An arginine projects from a short helix on the target, a beta-glucosidase from Burkholderia (the sequence may cover just one domain of it). Its side chain offers a binder several kinds of contact: a long stem to pack against and a charged tip for hydrogen bonds and salt bridges.

Target sequence: MLNDPVYAEQLNMGYRWYDARNIKPMFEFGYGLSYTHFAYSGLSVSRQRDGSLSVAFTVRNDGRVAGAETPQVYLGVPYKDEPPKRLVGWEKIRLNPGEARHVHVTVSPRMQSVWDTSRNGWQVVPGGTVYVGASSRDIRLQGS

Starting design, an 82-residue minibinder: MDRFRRKLNRLERLYREVSRYQPRNGDDIIFINDLHNAVTLVEKVQERREAGEEDEDSTEMALLIAEEGEEEAEAFLRRRRQ

Backbone model:
């Protein structure tokens, strides 16, 4: 148990390798037993003047007990050899029954960039898809 | 300087050292992009900590990211120096 294979593998930043290799996620954010249910809605994605993406959405506890949730935001960068999505932000929230929270995550131009050898530099890749979920395997919203 | 800042500084130093090498192939490019993203995520957590928005689970996750990034960066450097 103390010798987890994830530590022995080449670092492909965990979350990508987890999806590709069905290995326990490097990040266990939000993974675990929840005694309540969280609903996600209202995804809004807008580009700011500085090139960042403003990602906003609502999480509601529509169950009967208080609980914690860690909504995660992923970006799918449409570039050769990039993973289907990469983690770009998260927020830990605790909600009472019936409570909703408006969540904001900013995705910097740096997080939208890939190295482009032909240009010998970092390039922001437009047209990415935003994914929001409770884990890398539990996507609840997507948009652009 | 606290433990988180020391880890981030080390990760940033390794990233700069890795960045001195030209990628040789697609695997190098994938690695460099992944390391770039890891540094960016850890920096984002440090910014939240400095703003007083500290979350212990987020701090621990960022430390794991940094530890894995350090290991992979060191392995990259060992390969390129041989």
């Amino acid at each position: 148990m103390l010798n987890d294979p994830v530590y022995a593998e080449q670092l492909n930043m965990g979350y990508r390798w987890y999806d590709a290799r069905n290995i326990k996620p490097m990040f266990e954010f939000g993974y675990g037993l929840s005694y309540t249910h969280f609903a996600y809605s209202g995804l809004s994605v807008s580009r700011q003047r500085d090139g960042s993406l403003s990602v906003a959405f609502t999480v509601r506890n529509d169950g009967r007990v208080a609980g914690a949730e860690t909504p995660q935001v992923y970006l799918g960068v449409p570039y050769k050899d990039e993973p289907p999505k990469r983690l770009v932000g998260w927020e830990k929230i605790r909600l009472n029954p019936g409570e909703a929270r408006h969540v904001h995550v900013t995705v910097s131009p740096r997080m939208q960039s890939v190295w482009d050898t032909s240009r010998n530099g970092w390039q922001v890749v437009p047209g990415g898809t935003v994914y929001v979920g409770a884990s890398s395997r539990d996507i609840r919203l997507q948009g652009s | 300087m606290d433990r988180f800042r020391r880890k981030l500084n080390r990760l940033e130093r390794l990233y700069r050292e890795v960045s001195r090498y030209q990628p040789r192939n697609g695997d190098d490019i994938i690695f460099i992009n992944d390391l770039h993203n890891a540094v960016t995520l850890v920096e984002k957590v440090q910014e939240r900590r400095e703003a007083g928005e500290e979350d212990e689970d987020s701090t621990e996750m960022a430390l794991l990211i940094a530890e894995e990034g350090e290991e992979e960066a060191e392995a990259f450097l060992r390969r390129r120096r041989q």

The structures and outcomes described here were all computed, so every statement about binding is a prediction and not a measurement.

That arginine is the target's R110. In the starting model, the binder's second helix ran past it and across a strand carrying the target's L87 and V88, while the third helix reached the target's W90 and K92. Each round edited the best design so far and was judged against it.

Round 1 made two edits in the binder's second helix, E43N and R48V, and predicted affinity was far lower. E43 had formed a salt bridge with the target's R110, whereas R48 had no steady contact. The variant could not be placed on the target with confidence. A shorter, neutral asparagine cannot replace that salt bridge, which is a plausible cause, but valine is also a poorer helix former than arginine, and the two effects were not separated. The starting design was retained.

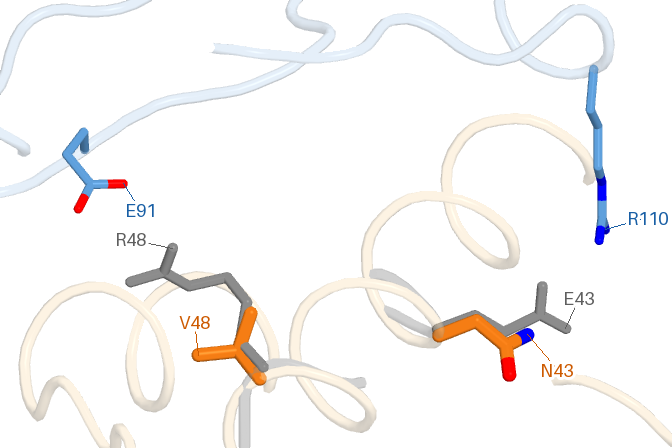
E43N and R48V near the target's E91 and R110, with old side chains in gray, new ones in orange and target residues in blue. Dashes in these pictures mark polar contacts in a single prediction; the text goes by what most predictions agree on, which may be fewer bonds.

Round 2 tried S58D in the third helix, and the variant ranked lower. The serine had packed against the target's W90 and hydrogen-bonded to it. Aspartate did both and also touched the target's M26. Elsewhere, the binder's R48 gained a hydrogen bond to the backbone of W90, while its K44 lost one to the backbone of the target's V88. That loss, or the cost of putting a charge among nonpolar side chains, may have outweighed the gains. Serine stayed.

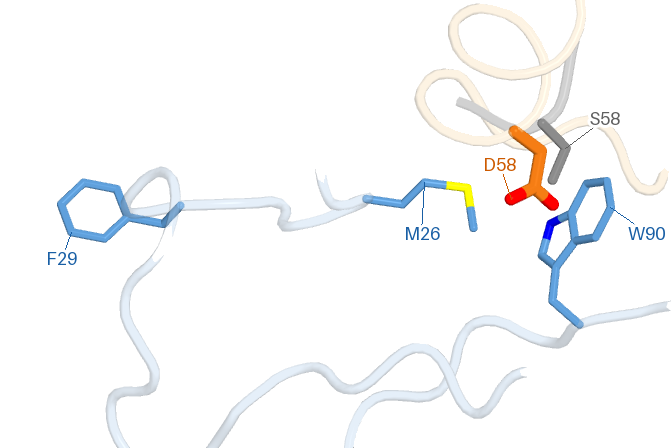
S58D beside the target's M26, F29 and W90.

Round 3 combined N33F and N37S in the second helix, a pair predicted to impair binding severely. N33 had hydrogen-bonded to the target's E82 and the backbone of W115 while packing against V114, and N37 had rested on the target's R86. No reliable complex emerged for the variant. Phenylalanine is bulky and cannot make the amide's hydrogen bonds, so it probably suited this polar spot badly, though the shortening at position 37 may have contributed. Both edits were discarded.

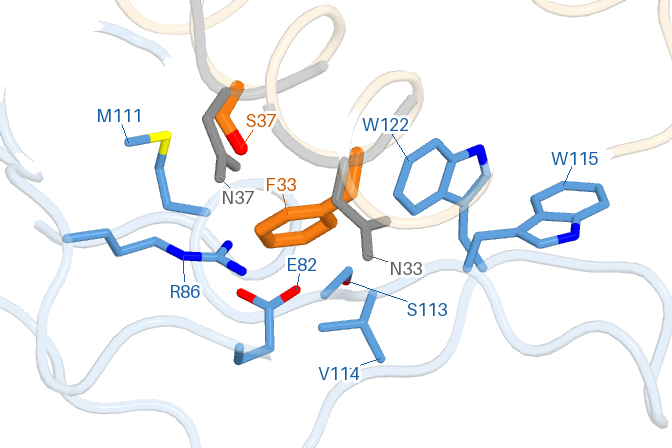
N33F and N37S among the target's E82, R86, V114 and W115.

Round 4 introduced E72R in the third helix, and predicted affinity rose. The glutamate had only grazed the target's L11. Arginine packed against the target's W17, and the binder's I65 picked up a contact with the target's Y18. Arginine's long stem and flat, positive tip sit well against aromatic rings, which may account for the gain. This variant became the best design so far.

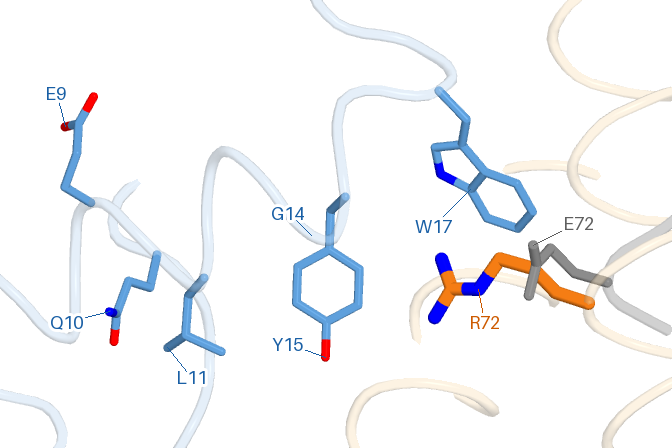
E72R near the target's Q10, L11 and W17.

Round 5 made the edit D57K, also in the third helix, and it was expected to hurt badly. D57 had packed against the target's K92 and formed a salt bridge with it. With lysine there, the prediction no longer settled on a dependable binding position. The likely reason is that an attraction between opposite charges had become a repulsion between two lysines. The aspartate was kept.

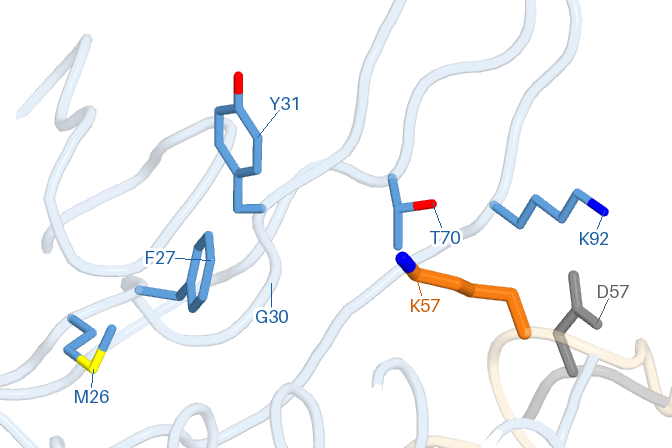
D57K with the target's K92, Y31 and T70.

Round 6 paired V39A in the second helix with E68I in the third, and the result scored far below the best design so far. V39 had just brushed the target's R110, and E68 had packed against the target's W17. The modelled complex was too uncertain to show what replaced those contacts. Alanine removes nonpolar bulk, and isoleucine puts a branched, uncharged group where a flexible acid had been. Either could have disturbed the interface or the binder's own fold, and neither was carried forward.

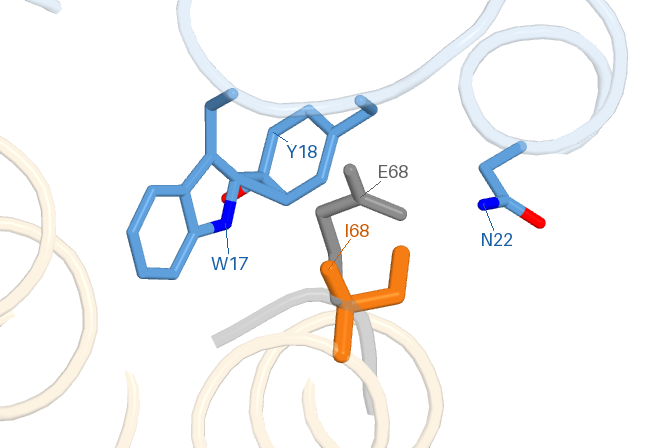
E68I near the target's W17, Y18 and N22.

Round 7 tested H36N in the second helix, which was predicted to improve binding greatly. The histidine had hydrogen-bonded to the backbone of the target's R110 and packed against R110 and W122. Asparagine preserved all of this and added a hydrogen bond to the arginine's side chain. The binder shifted on the target, and its I65 lost contact with the target's Y18. A compact amide can donate and accept hydrogen bonds at once, and it appears to have fitted the backbone and side chain of R110 better than the ring did. H36N joined E72R in the best design so far.

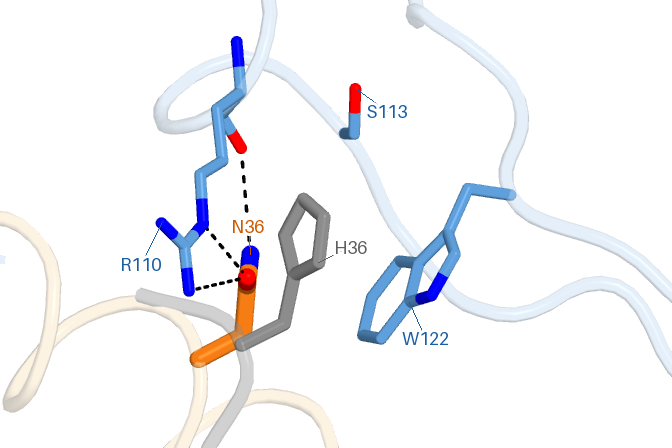
H36N with the target's R110, S113 and W122.

Round 8 brought E47K to the second helix, and the variant ranked higher. Neither the glutamate nor the lysine made a steady contact with the target, and the only other difference was that the binder's D57 stopped packing against the target's K92. The contacts therefore do not explain the gain. A change in overall charge or in the stability of the helix is possible, but that is conjecture. The edit was adopted.

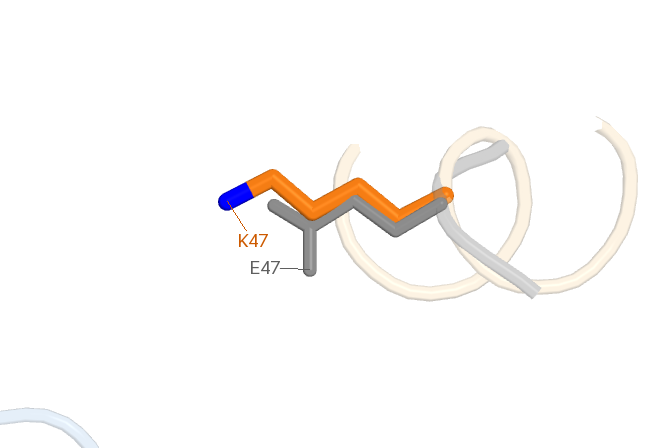
E47K, with no target residue close enough to be drawn.

Round 9 tried L41R in the second helix, and predicted affinity dropped sharply. The leucine had nestled against the target's L87, V88 and M111, a nonpolar patch in the middle of the site. The arginine variant had no trustworthy placement. Burying a large charged group there would strip it of water with little in return, which probably explains the result. Leucine remained.

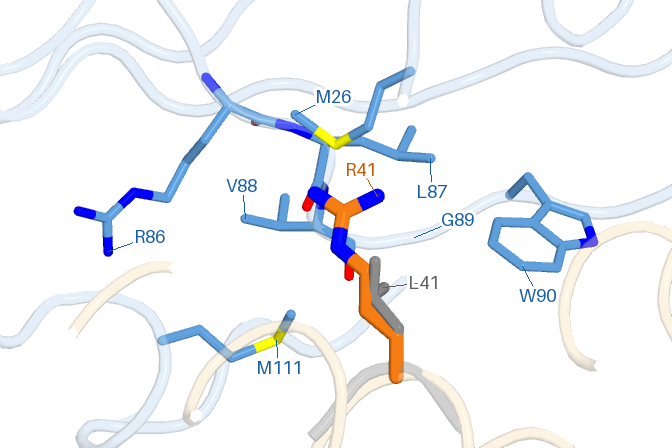
L41R facing the target's L87, V88 and M111.

Round 10 made the edit P23A in the loop before the second helix, and it scored far below the best design so far. Proline had packed against the target's W115, whereas alanine only skimmed W115 and T117. The binder's R72 also came close to the target's R16, bringing like charges together. Proline both stiffens a loop and stacks well on a tryptophan ring, so alanine may have given up shape as well as contact. The edit was dropped.

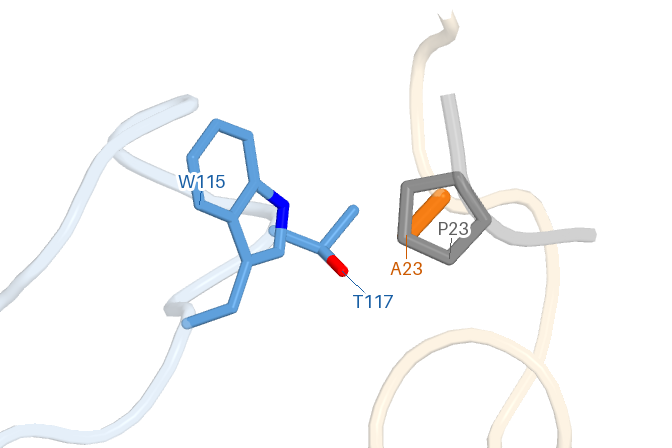
P23A beside the target's W115 and T117.

Round 11 combined D27A in the second helix with M61R in the third, and predicted affinity was essentially unchanged. Binder position 27 had no steady target contact before or after. M61 had packed against the target's F29 and W90, and arginine kept only the W90 contact, while the binder's D57 resumed packing against the target's K92. An even result from a pair can mean that neither edit mattered or that their effects cancelled. The best design so far stayed as it was.

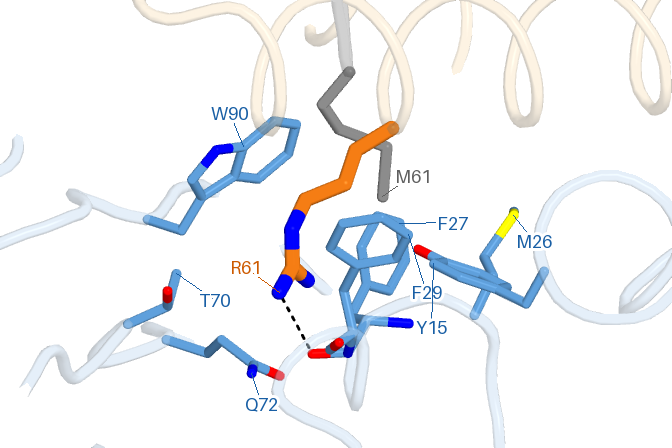
M61R among the target's F27, F29 and W90.

Round 12 tested M61R alone, and this variant ranked far lower. Arginine again held on to the target's W90 and lost F29, this time with no contact regained elsewhere. A flexible, nonpolar methionine seems better suited to this aromatic surface than a charged side chain. Comparison with round 11 suggests that D27A had offset the penalty, although the contacts do not show how a residue away from the interface could do so. Methionine was retained.

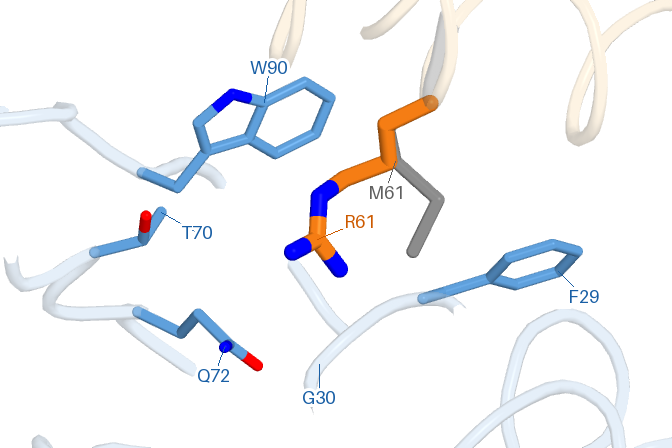
M61R with the target's F29, T70 and W90.

Round 13 made N37V and L41S together in the second helix, and the pair was expected to hurt considerably. N37, which by then hydrogen-bonded to the backbone of the target's L87, gave way to a valine packed against the target's F27, L87 and V88. Serine at position 41 left the nonpolar patch to touch and hydrogen-bond with the target's W90.

The binder moved as a whole. Its I29 and I30 found the target's W122 and Y18, and its N33 bonded to R110 but lost the target's E82, V114 and W115. The new contacts apparently did not make up for the original ones, though the blame cannot be assigned to one edit. Both were rejected.

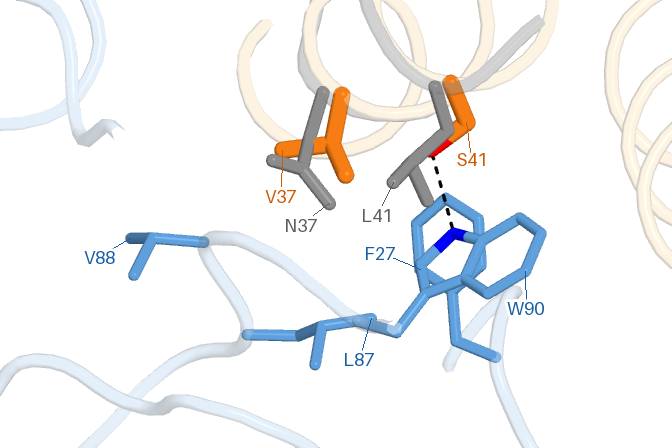
N37V and L41S near the target's F27, L87, V88 and W90.

Round 14 paired L41N with R48N, again in the second helix, and predicted affinity was much lower. L41 had been seated on the target's L87, V88 and M111, while R48 had made only glancing contact with the target's W90. The variant's position on the target was left unresolved. R48N may have played a part, but arginine, serine and asparagine at position 41 had all appeared in much poorer designs, consistent with a need for a nonpolar side chain. Neither edit was kept.

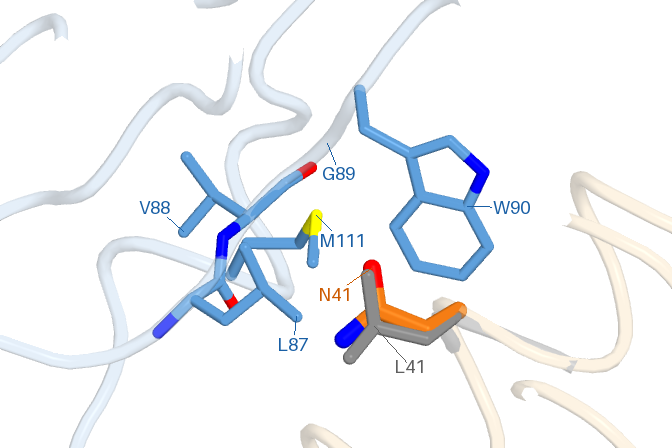
L41N facing the target's L87, V88 and M111.

Round 15 tried N36Q, which was predicted to impair binding heavily. N36 had hydrogen-bonded to both the backbone and the side chain of the target's R110 and packed against R110 and W122. Glutamine carries the same amide one carbon farther out, yet it yielded no convincing complex. Since histidine had also ranked below asparagine, this position seems to depend on exact reach as well as on polarity. Asparagine stayed.

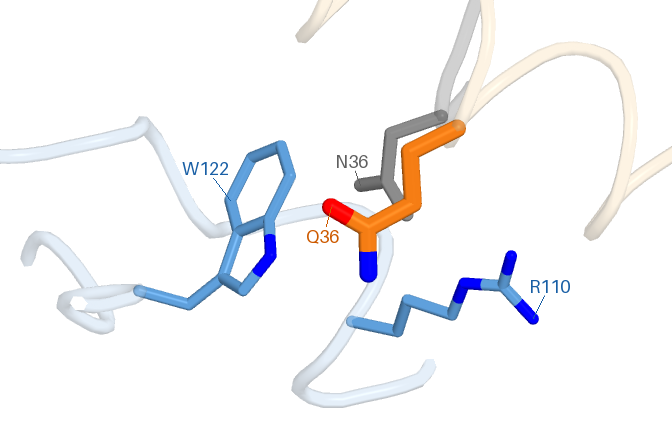
N36Q between the target's R110 and W122.

Round 16 combined D34Y and T40A in the second helix, and the variant scored above the best design so far. Binder position 34 made no steady target contact as either residue. Alanine at position 40 gave up threonine's hydrogen bond to the target's R110 but still packed against R110 and M111. The binder shifted, its V39 now resting on R110 and its D57 packing against the target's K92 again. A smaller, helix-friendly residue may have let the helix settle more snugly, but an indirect effect of the tyrosine cannot be excluded. Both edits were carried forward.

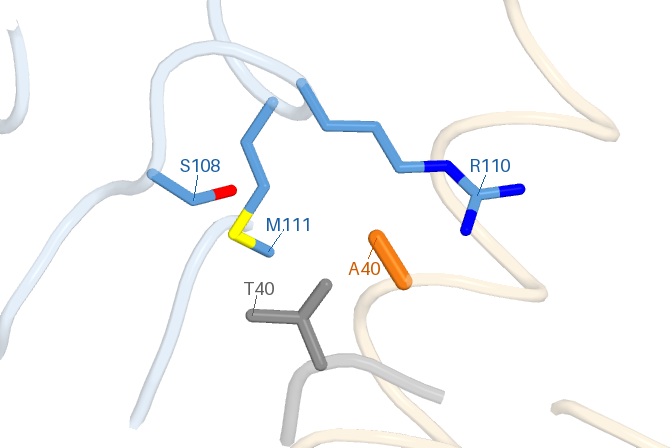
T40A beside the target's S108, R110 and M111.

Round 17 made the edit V45I in the second helix, and it ranked about level with the best design so far. Isoleucine packed against the target's W90 just as valine had, and the binder's R48 gained a hydrogen bond to the backbone of W90. The site seems to have had room for the extra carbon without rewarding it, so valine was kept.

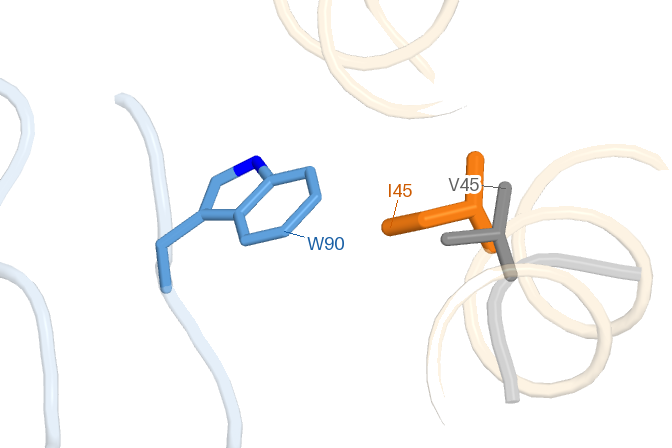
V45I against the target's W90.

The best design overall was the one from round 16, carrying D34Y, H36N, T40A, E47K and E72R. Its predicted affinity was far higher than that of the starting design, and its interface was modelled with confidence.

Final design: MDRFRRKLNRLERLYREVSRYQPRNGDDIIFINYLNNAVALVEKVQKRREAGEEDEDSTEMALLIAEEGEERAEAFLRRRRQ

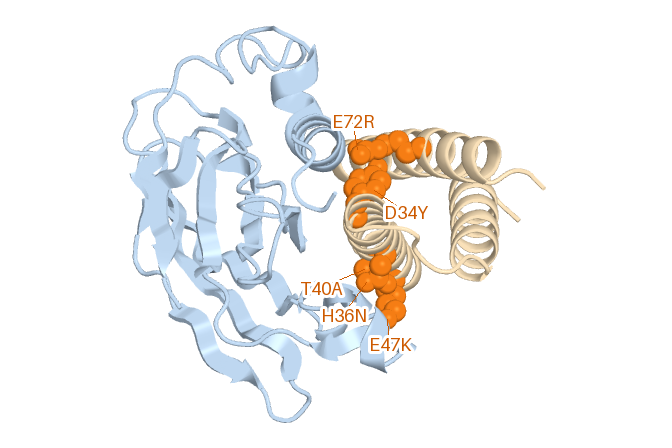
The final complex, with the target in pale blue, the binder in pale orange and the side chains that differ from the start as orange spheres.

Against this target, the predictions favored a helix fitted closely around R110. That meant a short amide at binder position 36, an acid at 43 for the salt bridge, and small nonpolar side chains at 39 and 40, although alanine at 40 was only tested alongside tyrosine at 34. They also favored leucine at 41 on the target's L87, V88 and M111, flanked by the binder's N33, N37 and K44, which hydrogen-bonded to the target's backbone.

Around the target's W90, the preferred binder residues were valine or isoleucine at 45, serine at 58 and methionine at 61, with an acid at 57 facing the target's K92. At the edges, the predictions preferred proline at 23, although its contact with the target's W115 was not a steady one in the final model, and arginine at 72, which ended up hydrogen-bonded to the backbone of the target's Q10. Lysine at 47 was favored for reasons the contacts did not reveal.

The changes to avoid, by these predictions, were polar or charged side chains at 41, a positive charge opposite the target's K92, a longer amide at 36, and new charges at 58 or, as a lone edit, at 61. Paired edits that removed N33 or E43 also ranked far lower, so those polar contacts looked worth preserving.